The target is 5-hydroxyisourate hydrolase: MADGYLTTHVLDTAQGCPAAGLRIDLYRIEGESRSHLATMATNDDGRTDAPILPKEAFAVGEYELVFAAGAYLDACDTPPEAPRFLNIIPIRFGISDAEAHYHVPLLLSPFSYSTYRGS

The starting nanobody, numbered sequentially along its chain, is: EVQLVESGGGLVQPGGSLRLSCAASGFSISDYNMGWFRQAPGQEREFVALINVGDGSADYEDSAKGRFTISRDNAKNTVYLQMNSLKPEDTGVYFCAATNYYTNKLSFFKYWGQGTQVTVSS

Modelled complex:
């Protein structure tokens, strides 16, 4: 039985605050297949209210988090662009330890993003 | 306040059709996987249908395949269940539900309606 789980967090580094109301989708990747597992939006702390991949579904494998950055930036009165430089940000990563907590955050500005494995 | 309100249930003869509606308020159905469950008298609540928030694909329990169609209208914030070729075994209370996860497991559903009665009887 797996004890791990997956969480995420979005910080708006241009404004220096959590990014609230940002839609995140999680997919499982198996070869050429891409299976949707969850959709959530960030709360006022820039986090999801529950793990985006809970213990009950946690497994070793390849995954992709998809962040709807453009819609978030539009809601923030960021100067418009058509199309936006950063609209949809996909982050593909692997889970190799079924017992570990994985934290995959997004640091976001209109022209730059970063991710890393946190804790 | 979050609400799911089902309607369209009723009494129908075997072989008939019904269309159930589930109107949501307090949240957008475009952010959730939406599903239908049913509960027959003396039975546990059972999965009927689920529609994926992303690509709109649908999953059904075995007896519903080919007879039932789940659909959504995001503009009306409403989910539908078209039920054709109804059988007495389809009798029960039908519940609309919402979840962040793509799953048919009852414990993962966050919001629930109060249900609408469907009775299939000759």
């Amino acid at each position: 039985m797996a004890d791990g789980y997956l969480t995420t967090h979005v910080l708006d580094t241009a404004q220096g605050c959590p990014a609230a109301g940002l839609r995140i989708d999680l997919y499982r990747i198996e070869g050429e297949s891409r299976s949707h597992l969850a959709t959530m939006a960030t709360n006022d702390d820039g986090r999801t209210d529950a793990p985006i991949l809970p213990k009950e579904a946690f497994a070793v494998g390849e995954y992709e988090l998809v962040f709807a950055a453009g819609a978030y930036l539009d809601a923030c009165d960021t100067p418009p662009e058509a199309p936006r430089f950063l609209n949809i940000i996909p982050i593909r990563f692997g889970i190799s330890d079924a017992e570990a907590h994985y934290h995959v955050p997004l640091l976001l500005s209109p022209f730059s993003y970063s991710t890393y494995r946190g804790s | 306040e979050v609400q799911l309100v089902e309607s369209g249930g009723g009494l129908v003869q075997p072989g008939g059709s019904l269309r159930l509606s589930c109107a949501a308020s307090g949240f957008s159905i475009s952010d959730y996987n939406m599903g239908w469950f049913r509960q027959a008298p003396g039975q546990e609540r059972e999965f009927v249908a689920l529609i994926n928030v992303g690509d709109g694909s649908a999953d059904y329990e075995d007896s519903a395949k080919g007879r039932f169609t789940i659909s959504r209208d995001n503009a009306k914030n409403t989910v539908y269940l078209q039920m054709n070729s109804l059988k007495p075994e389809d009798t029960g209370v039908y519940f609309c539900a919402a979840t962040n996860y793509y799953t048919n497991k009852l414990s993962f559903f966050k919001y629930w309606g109060q249900g609408t009665q469907v009775t299939v009887s000759s």

Every structure and outcome here is a computational prediction, with no experimental measurement behind it.

## Trial 1: Phe108Tyr

Phe108Tyr, in the binder's CDR3 loop, comes out behind the starting design in the prediction. Phe108 rests against the target's Pro54 and Glu56, whereas the tyrosine variant has no reliable placement on the target. The only chemical difference is a hydroxyl, which may crowd the site or be costly to pull out of water. The starting design remains the template, meaning the best design so far, on which each trial is built.

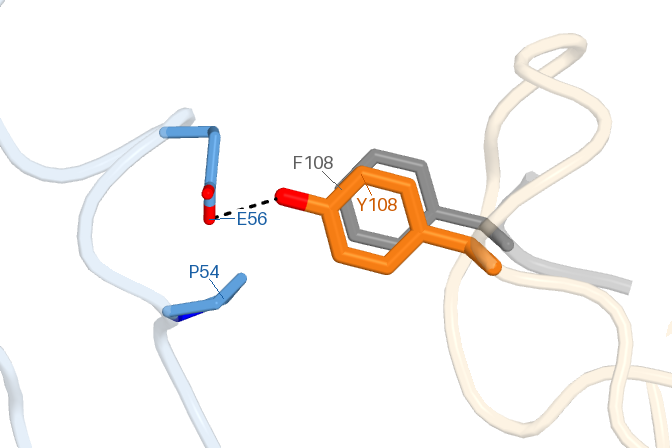
Phe108Tyr beside target Pro54 and Glu56, with the old side chain in gray, the new one in orange and target residues in blue. In every panel, a dashed line is a polar contact in that particular model; the text counts only contacts that most of the models share.

## Trial 2: Asn33Ser

Asn33Ser, in CDR1, is disfavored by the calculation. Asn33 only grazes the target's His36, yet with the shorter serine the binding arrangement becomes uncertain. So faint a contact does not readily explain the result.

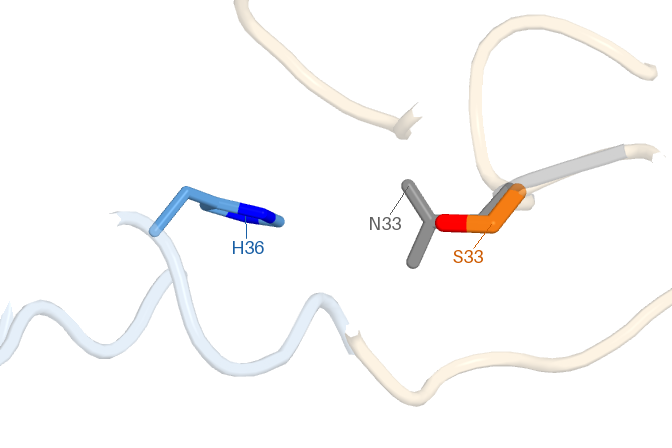
Asn33Ser near target His36, with the variant laid onto the template's pose.

## Trial 3: Ser30Trp

With Ser30Trp, also in CDR1, the nanobody is less likely to bind, by the model. Ser30 makes a backbone hydrogen bond to the target's Arg23, while the tryptophan variant cannot be placed with confidence. Such a bulky ring may disturb the local shape of the loop.

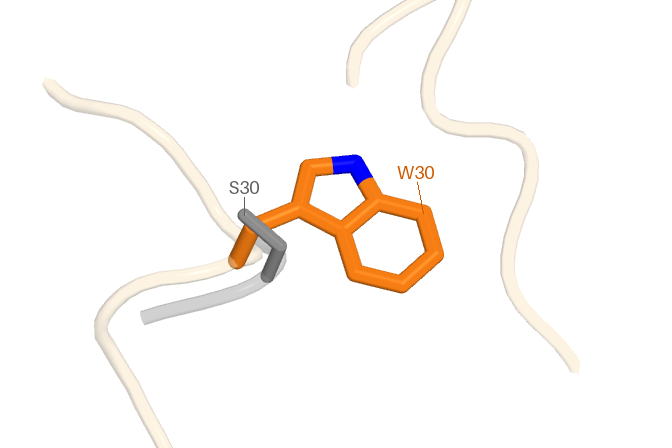
Ser30Trp, with no target residue close enough to draw.

## Trial 4: Tyr102Ile

The CDR3 variant Tyr102Ile is expected to be a weaker binder. Tyr102 forms a backbone-to-backbone hydrogen bond with the target's Leu37. Isoleucine could in principle make the same bond, but no dependable complex emerges, which suggests that the side chain matters too.

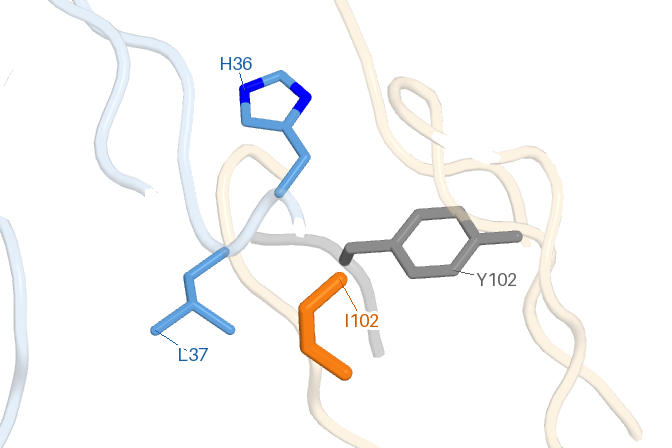
Tyr102Ile next to target His36 and Leu37.

## Trial 5: Asn104Gly

Asn104Gly, in CDR3, comes out far ahead in the prediction and becomes the template. Neither asparagine nor glycine holds a steady contact with the target here, and the changes appear elsewhere. The binder's Tyr102 gains a hydrogen bond to target His36 and packs against His36 and Ala38, while the binder's Ser30 loses its backbone bond to target Arg23.

Glycine can adopt backbone angles that strain other residues. A plausible reading is that it lets CDR3 bend into a shape that better fits the target's strand.

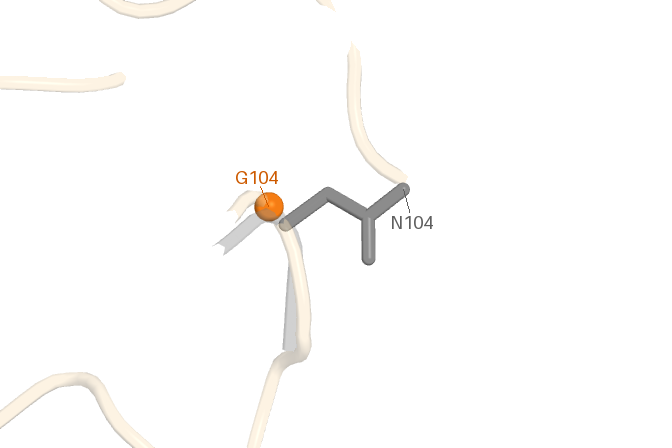
Asn104Gly, with no target residue within drawing distance.

## Trial 6: Gly54Ile

The calculation favors Gly54Ile, in CDR2, and the substitution is carried forward. Glycine makes no lasting contact, but isoleucine reaches the target's Asp25 and His36. Nearby, the binder's Asn52 now packs against His36 and hydrogen-bonds to it. In exchange, the binder's Tyr102 gives up its hydrogen bond to His36 and its packing against target Ala38 and Thr39. The extra grip from CDR2 appears to outweigh those losses.

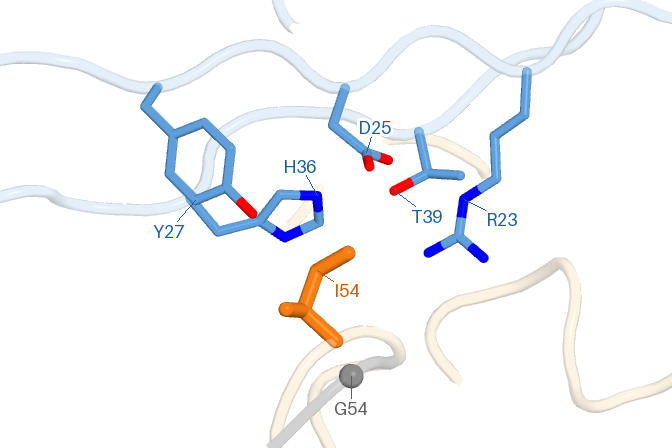
Gly54Ile among target Arg23, Asp25, Tyr27, His36 and Thr39, with the old binder laid onto the new pose.

## Trial 7: Ile54Arg + Thr103Asp

Ile54Arg + Thr103Asp is more likely to bind, by the model, and both substitutions enter the template. Arg54 keeps isoleucine's packing against target Asp25 and His36, extends it to Arg23, and adds a salt bridge with Asp25. It also brings its positive charge close to that of Arg23, apparently a tolerable cost.

Position 103, in CDR3, has no steady target contact before or after. The salt bridge is a tempting explanation, but this paired change cannot assign the credit to either substitution.

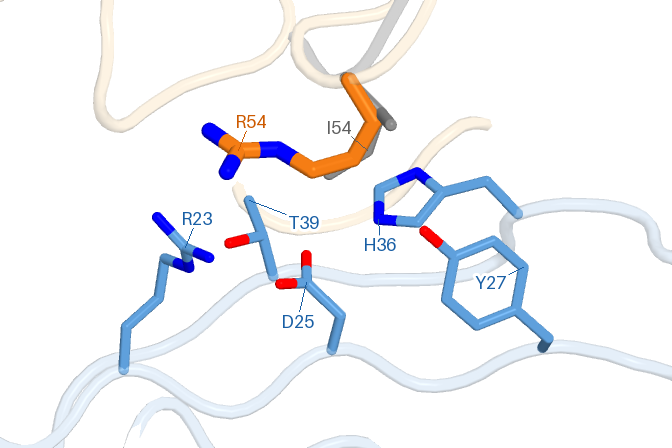
Ile54Arg among target Arg23, Asp25, Tyr27, His36 and Thr39.

## Trial 8: Tyr102His

Tyr102His falls behind the template in the prediction. Histidine retains both the backbone hydrogen bond with target Leu37 and the packing against it, so the contacts do not explain the difference. Tyrosine's larger ring may simply fill the space better.

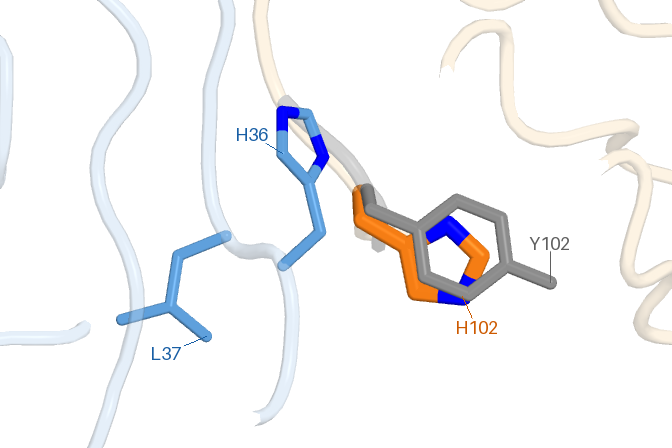
Tyr102His beside target His36 and Leu37.

## Trial 9: Asn100Ser + Lys105Asn

The CDR3 pair Asn100Ser + Lys105Asn is strongly disfavored by the calculation. In the template, Asn100 pairs its backbone with that of target Thr39, hydrogen-bonds to the same backbone through its side chain, and packs against Met40. Lys105 merely brushes target Glu56. The variant finds no convincing binding position. Losing the asparagine's amide at position 100 seems the likelier cause, although the two changes are not separated.

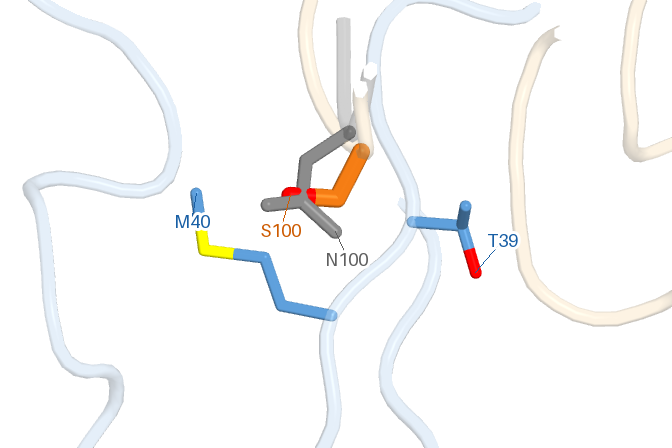
Asn100Ser near target Thr39 and Met40, with the variant laid onto the template's pose.

## Trial 10: Arg54Gln + Tyr102Glu

Arg54Gln + Tyr102Glu is expected to give a much weaker binder. Gln54 still lies against target His36, but it trades the salt bridge for hydrogen bonds to Asp25 and Tyr27. Glu102 keeps tyrosine's backbone bond and packing with target Leu37. Elsewhere in the binder, Asn52 stops packing against His36, and Asp31 regains a salt bridge with target Arg23 that is also seen in the starting design. The lost charge at 54, the swap of a ring for an acid at 102, or both could be responsible.

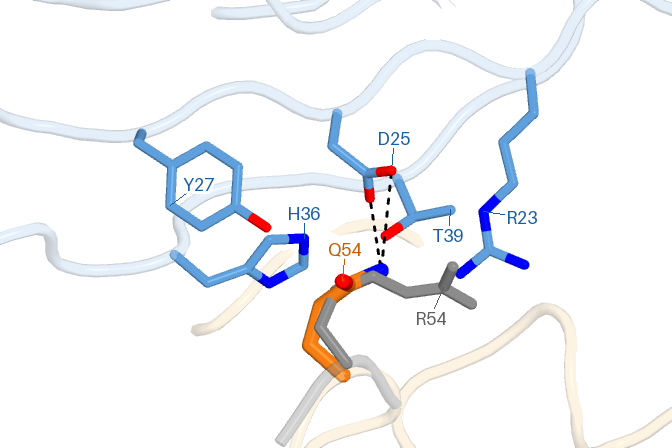
Arg54Gln among target Arg23, Asp25, Tyr27, His36 and Thr39.

## Trial 11: Arg54Tyr

By the model, Arg54Tyr makes binding less likely. Tyrosine preserves the packing against target Asp25 and His36 and hydrogen-bonds to Asp25 and Thr39. The binder also gains a salt bridge from Asp31 to target Arg23, and its Lys105 settles against target Glu56. These additions apparently fail to make up for arginine's charge pairing with Asp25.

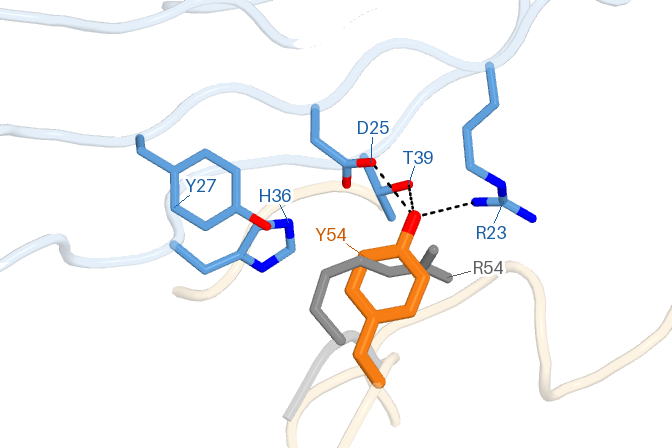
Arg54Tyr with target Arg23, Asp25, Tyr27, His36 and Thr39.

## Trial 12: Asn52Tyr + Asn100Val

Asn52Tyr + Asn100Val comes out far behind in the prediction. Both asparagines make side-chain hydrogen bonds in the template, Asn52 to target His36 and Asn100 to the backbone of target Thr39. Without them, the complex cannot be modelled reliably. Tyrosine may be too large at 52, and valine has no polar group to offer at 100, but their separate effects are unknown.

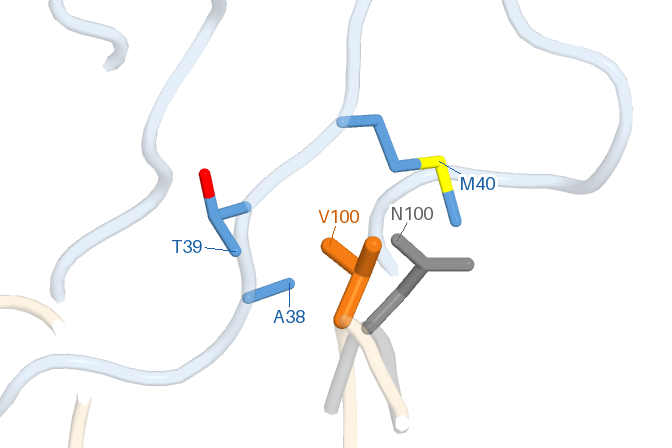
Asn100Val near target Ala38, Thr39 and Met40, with the variant laid onto the template's pose.

## Trial 13: Asn100Arg + Phe108Tyr

The calculation heavily disfavors Asn100Arg + Phe108Tyr. The original residues engage two parts of the target, Thr39 with Met40 and Pro54 with Glu56, and the variant's placement is left in doubt. Arginine is probably too long to reproduce asparagine's close fit to the backbone. However, Phe108Tyr is already disfavored alone in the starting design, so arginine cannot be given all the blame.

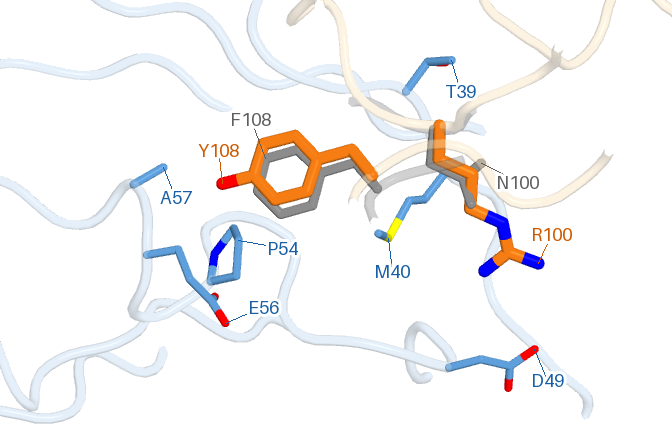
Asn100Arg + Phe108Tyr with target Thr39, Met40, Asp49, Pro54, Glu56 and Ala57.

## Trial 14: Tyr101Arg

Tyr101Arg, in CDR3, leaves the nanobody far less likely to bind, by the model. Tyr101 nestles against the target's Ala38, Met40 and Pro54 and hydrogen-bonds to the backbone of Pro51. With arginine, no trustworthy pose emerges. This largely nonpolar patch probably suits an aromatic ring with a polar tip much better than a flexible, charged chain.

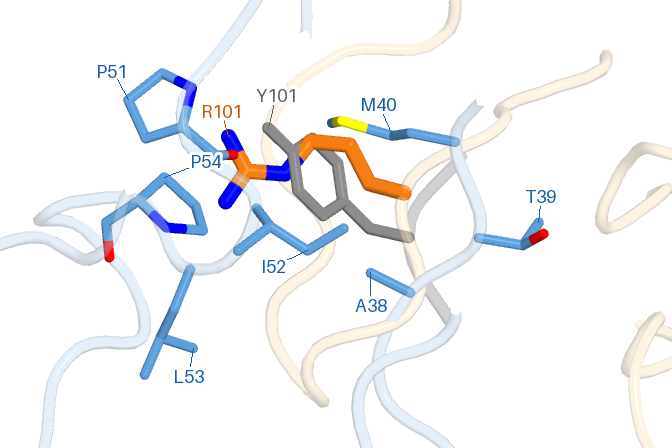
Tyr101Arg near target Ala38, Met40, Pro51, Pro54 and their neighbors, with the variant laid onto the template's pose.

## Trial 15: Asn100Asp

A weaker binder is expected from Asn100Asp. Aspartate keeps the backbone pairing with target Thr39 and the packing against Met40, but loses the side-chain hydrogen bond to Thr39's backbone. The two residues have nearly the same shape, yet only asparagine's side chain normally donates a hydrogen bond. That points to the missing donor, or to the added negative charge, as the cause.

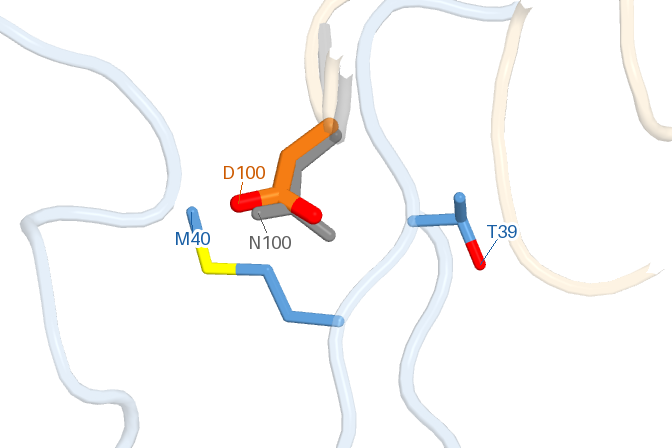
Asn100Asp beside target Thr39 and Met40.

## Trial 16: Val53Ser

The prediction puts Val53Ser, in CDR2, far behind the template. Valine sits against target Thr39, whereas serine only skims Arg23, His36 and Thr39. The salt bridge from binder Asp31 to target Arg23 returns without offsetting the loss. Valine's small nonpolar contact seems to matter greatly, perhaps because it also positions its CDR2 neighbors.

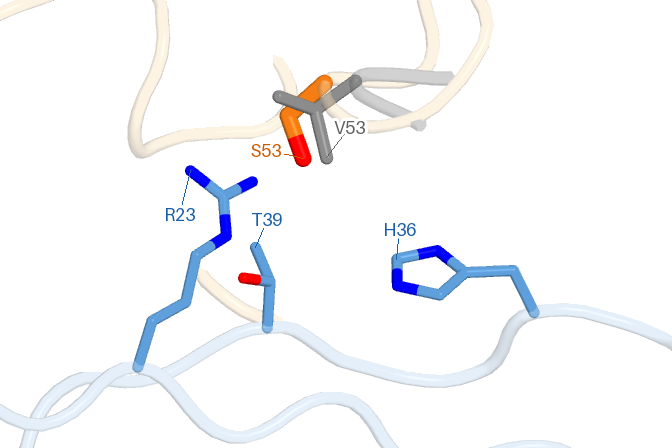
Val53Ser near target Arg23, His36 and Thr39.

## Trial 17: Tyr32Phe

Tyr32Phe, in CDR1, comes out about level in the prediction, and the template stays as it is. Tyrosine makes only glancing contact with target Thr39, and phenylalanine makes none that persists. The hydroxyl appears to contribute little at this edge of the interface.

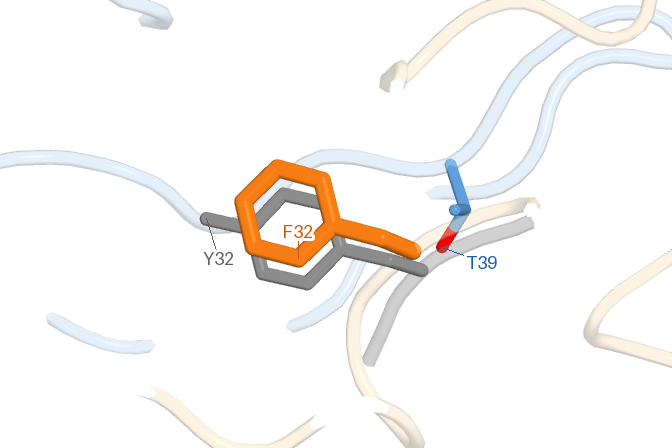
Tyr32Phe near target Thr39.

## Trial 18: Arg54Lys

Arg54Lys is sharply disfavored by the calculation. Lysine keeps the salt bridge with target Asp25 and the packing against Asp25 and His36. It no longer packs against target Arg23, although the two positive charges remain close. This modest change in contacts hardly explains so large a drop. One possibility is that arginine's flat guanidinium group fits against Arg23 and Asp25 in a way that lysine's compact amine cannot.

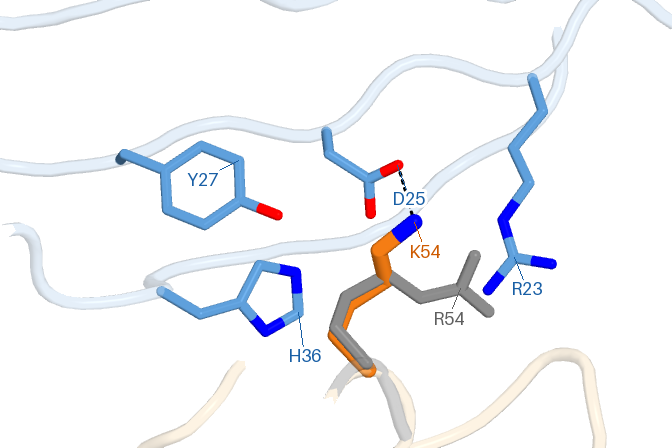
Arg54Lys among target Arg23, Asp25, Tyr27 and His36.

## The resulting design

The best design overall carries Gly54Arg + Thr103Asp + Asn104Gly relative to the start: EVQLVESGGGLVQPGGSLRLSCAASGFSISDYNMGWFRQAPGQEREFVALINVRDGSADYEDSAKGRFTISRDNAKNTVYLQMNSLKPEDTGVYFCAATNYYDGKLSFFKYWGQGTQVTVSS

It comes out far ahead of the starting nanobody in the prediction, and its interface is modelled with confidence.

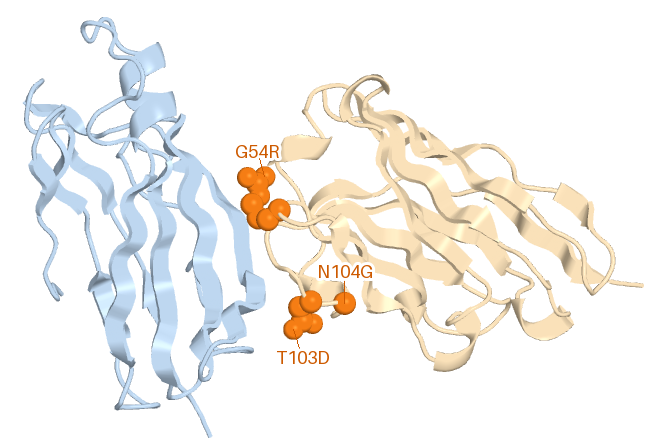
The whole final complex, with the target in pale blue, the binder in pale orange and the side chains that differ from the start as orange spheres.

## What this target wants from a binder

The predictions favor a CDR3 that pairs its backbone with the target's strand at Leu37 and Thr39. On the binder, position 100 does best as asparagine, whose neutral amide adds a bond to that backbone. Aromatic residues carry the rest of the loop's interface: Tyr101 on the target's Ala38, Met40 and Pro54 patch, Tyr102 on Leu37, and Phe108 on Pro54 and Glu56. Glycine is strongly favored over asparagine at binder position 104, probably for the loop shape it allows. Asp103 is never tested alone, so its value is unknown.

In CDR2, the calculation favors Asn52 against target His36, a nonpolar Val53 against target Thr39, and Arg54 reaching target Asp25. Arginine's shape seems to count alongside its charge, since lysine fares much worse in its place.

The predictions argue against putting a charge at binder positions 100 or 101, shrinking Val53 to serine, replacing Tyr102 with histidine or isoleucine, or adding a hydroxyl to Phe108. CDR1 tolerates Tyr32Phe, while Ser30Trp and Asn33Ser are disfavored in the starting design. They also give no support to trading CDR2's contacts for the salt bridge between binder Asp31 and target Arg23, since every variant that regains it comes out behind.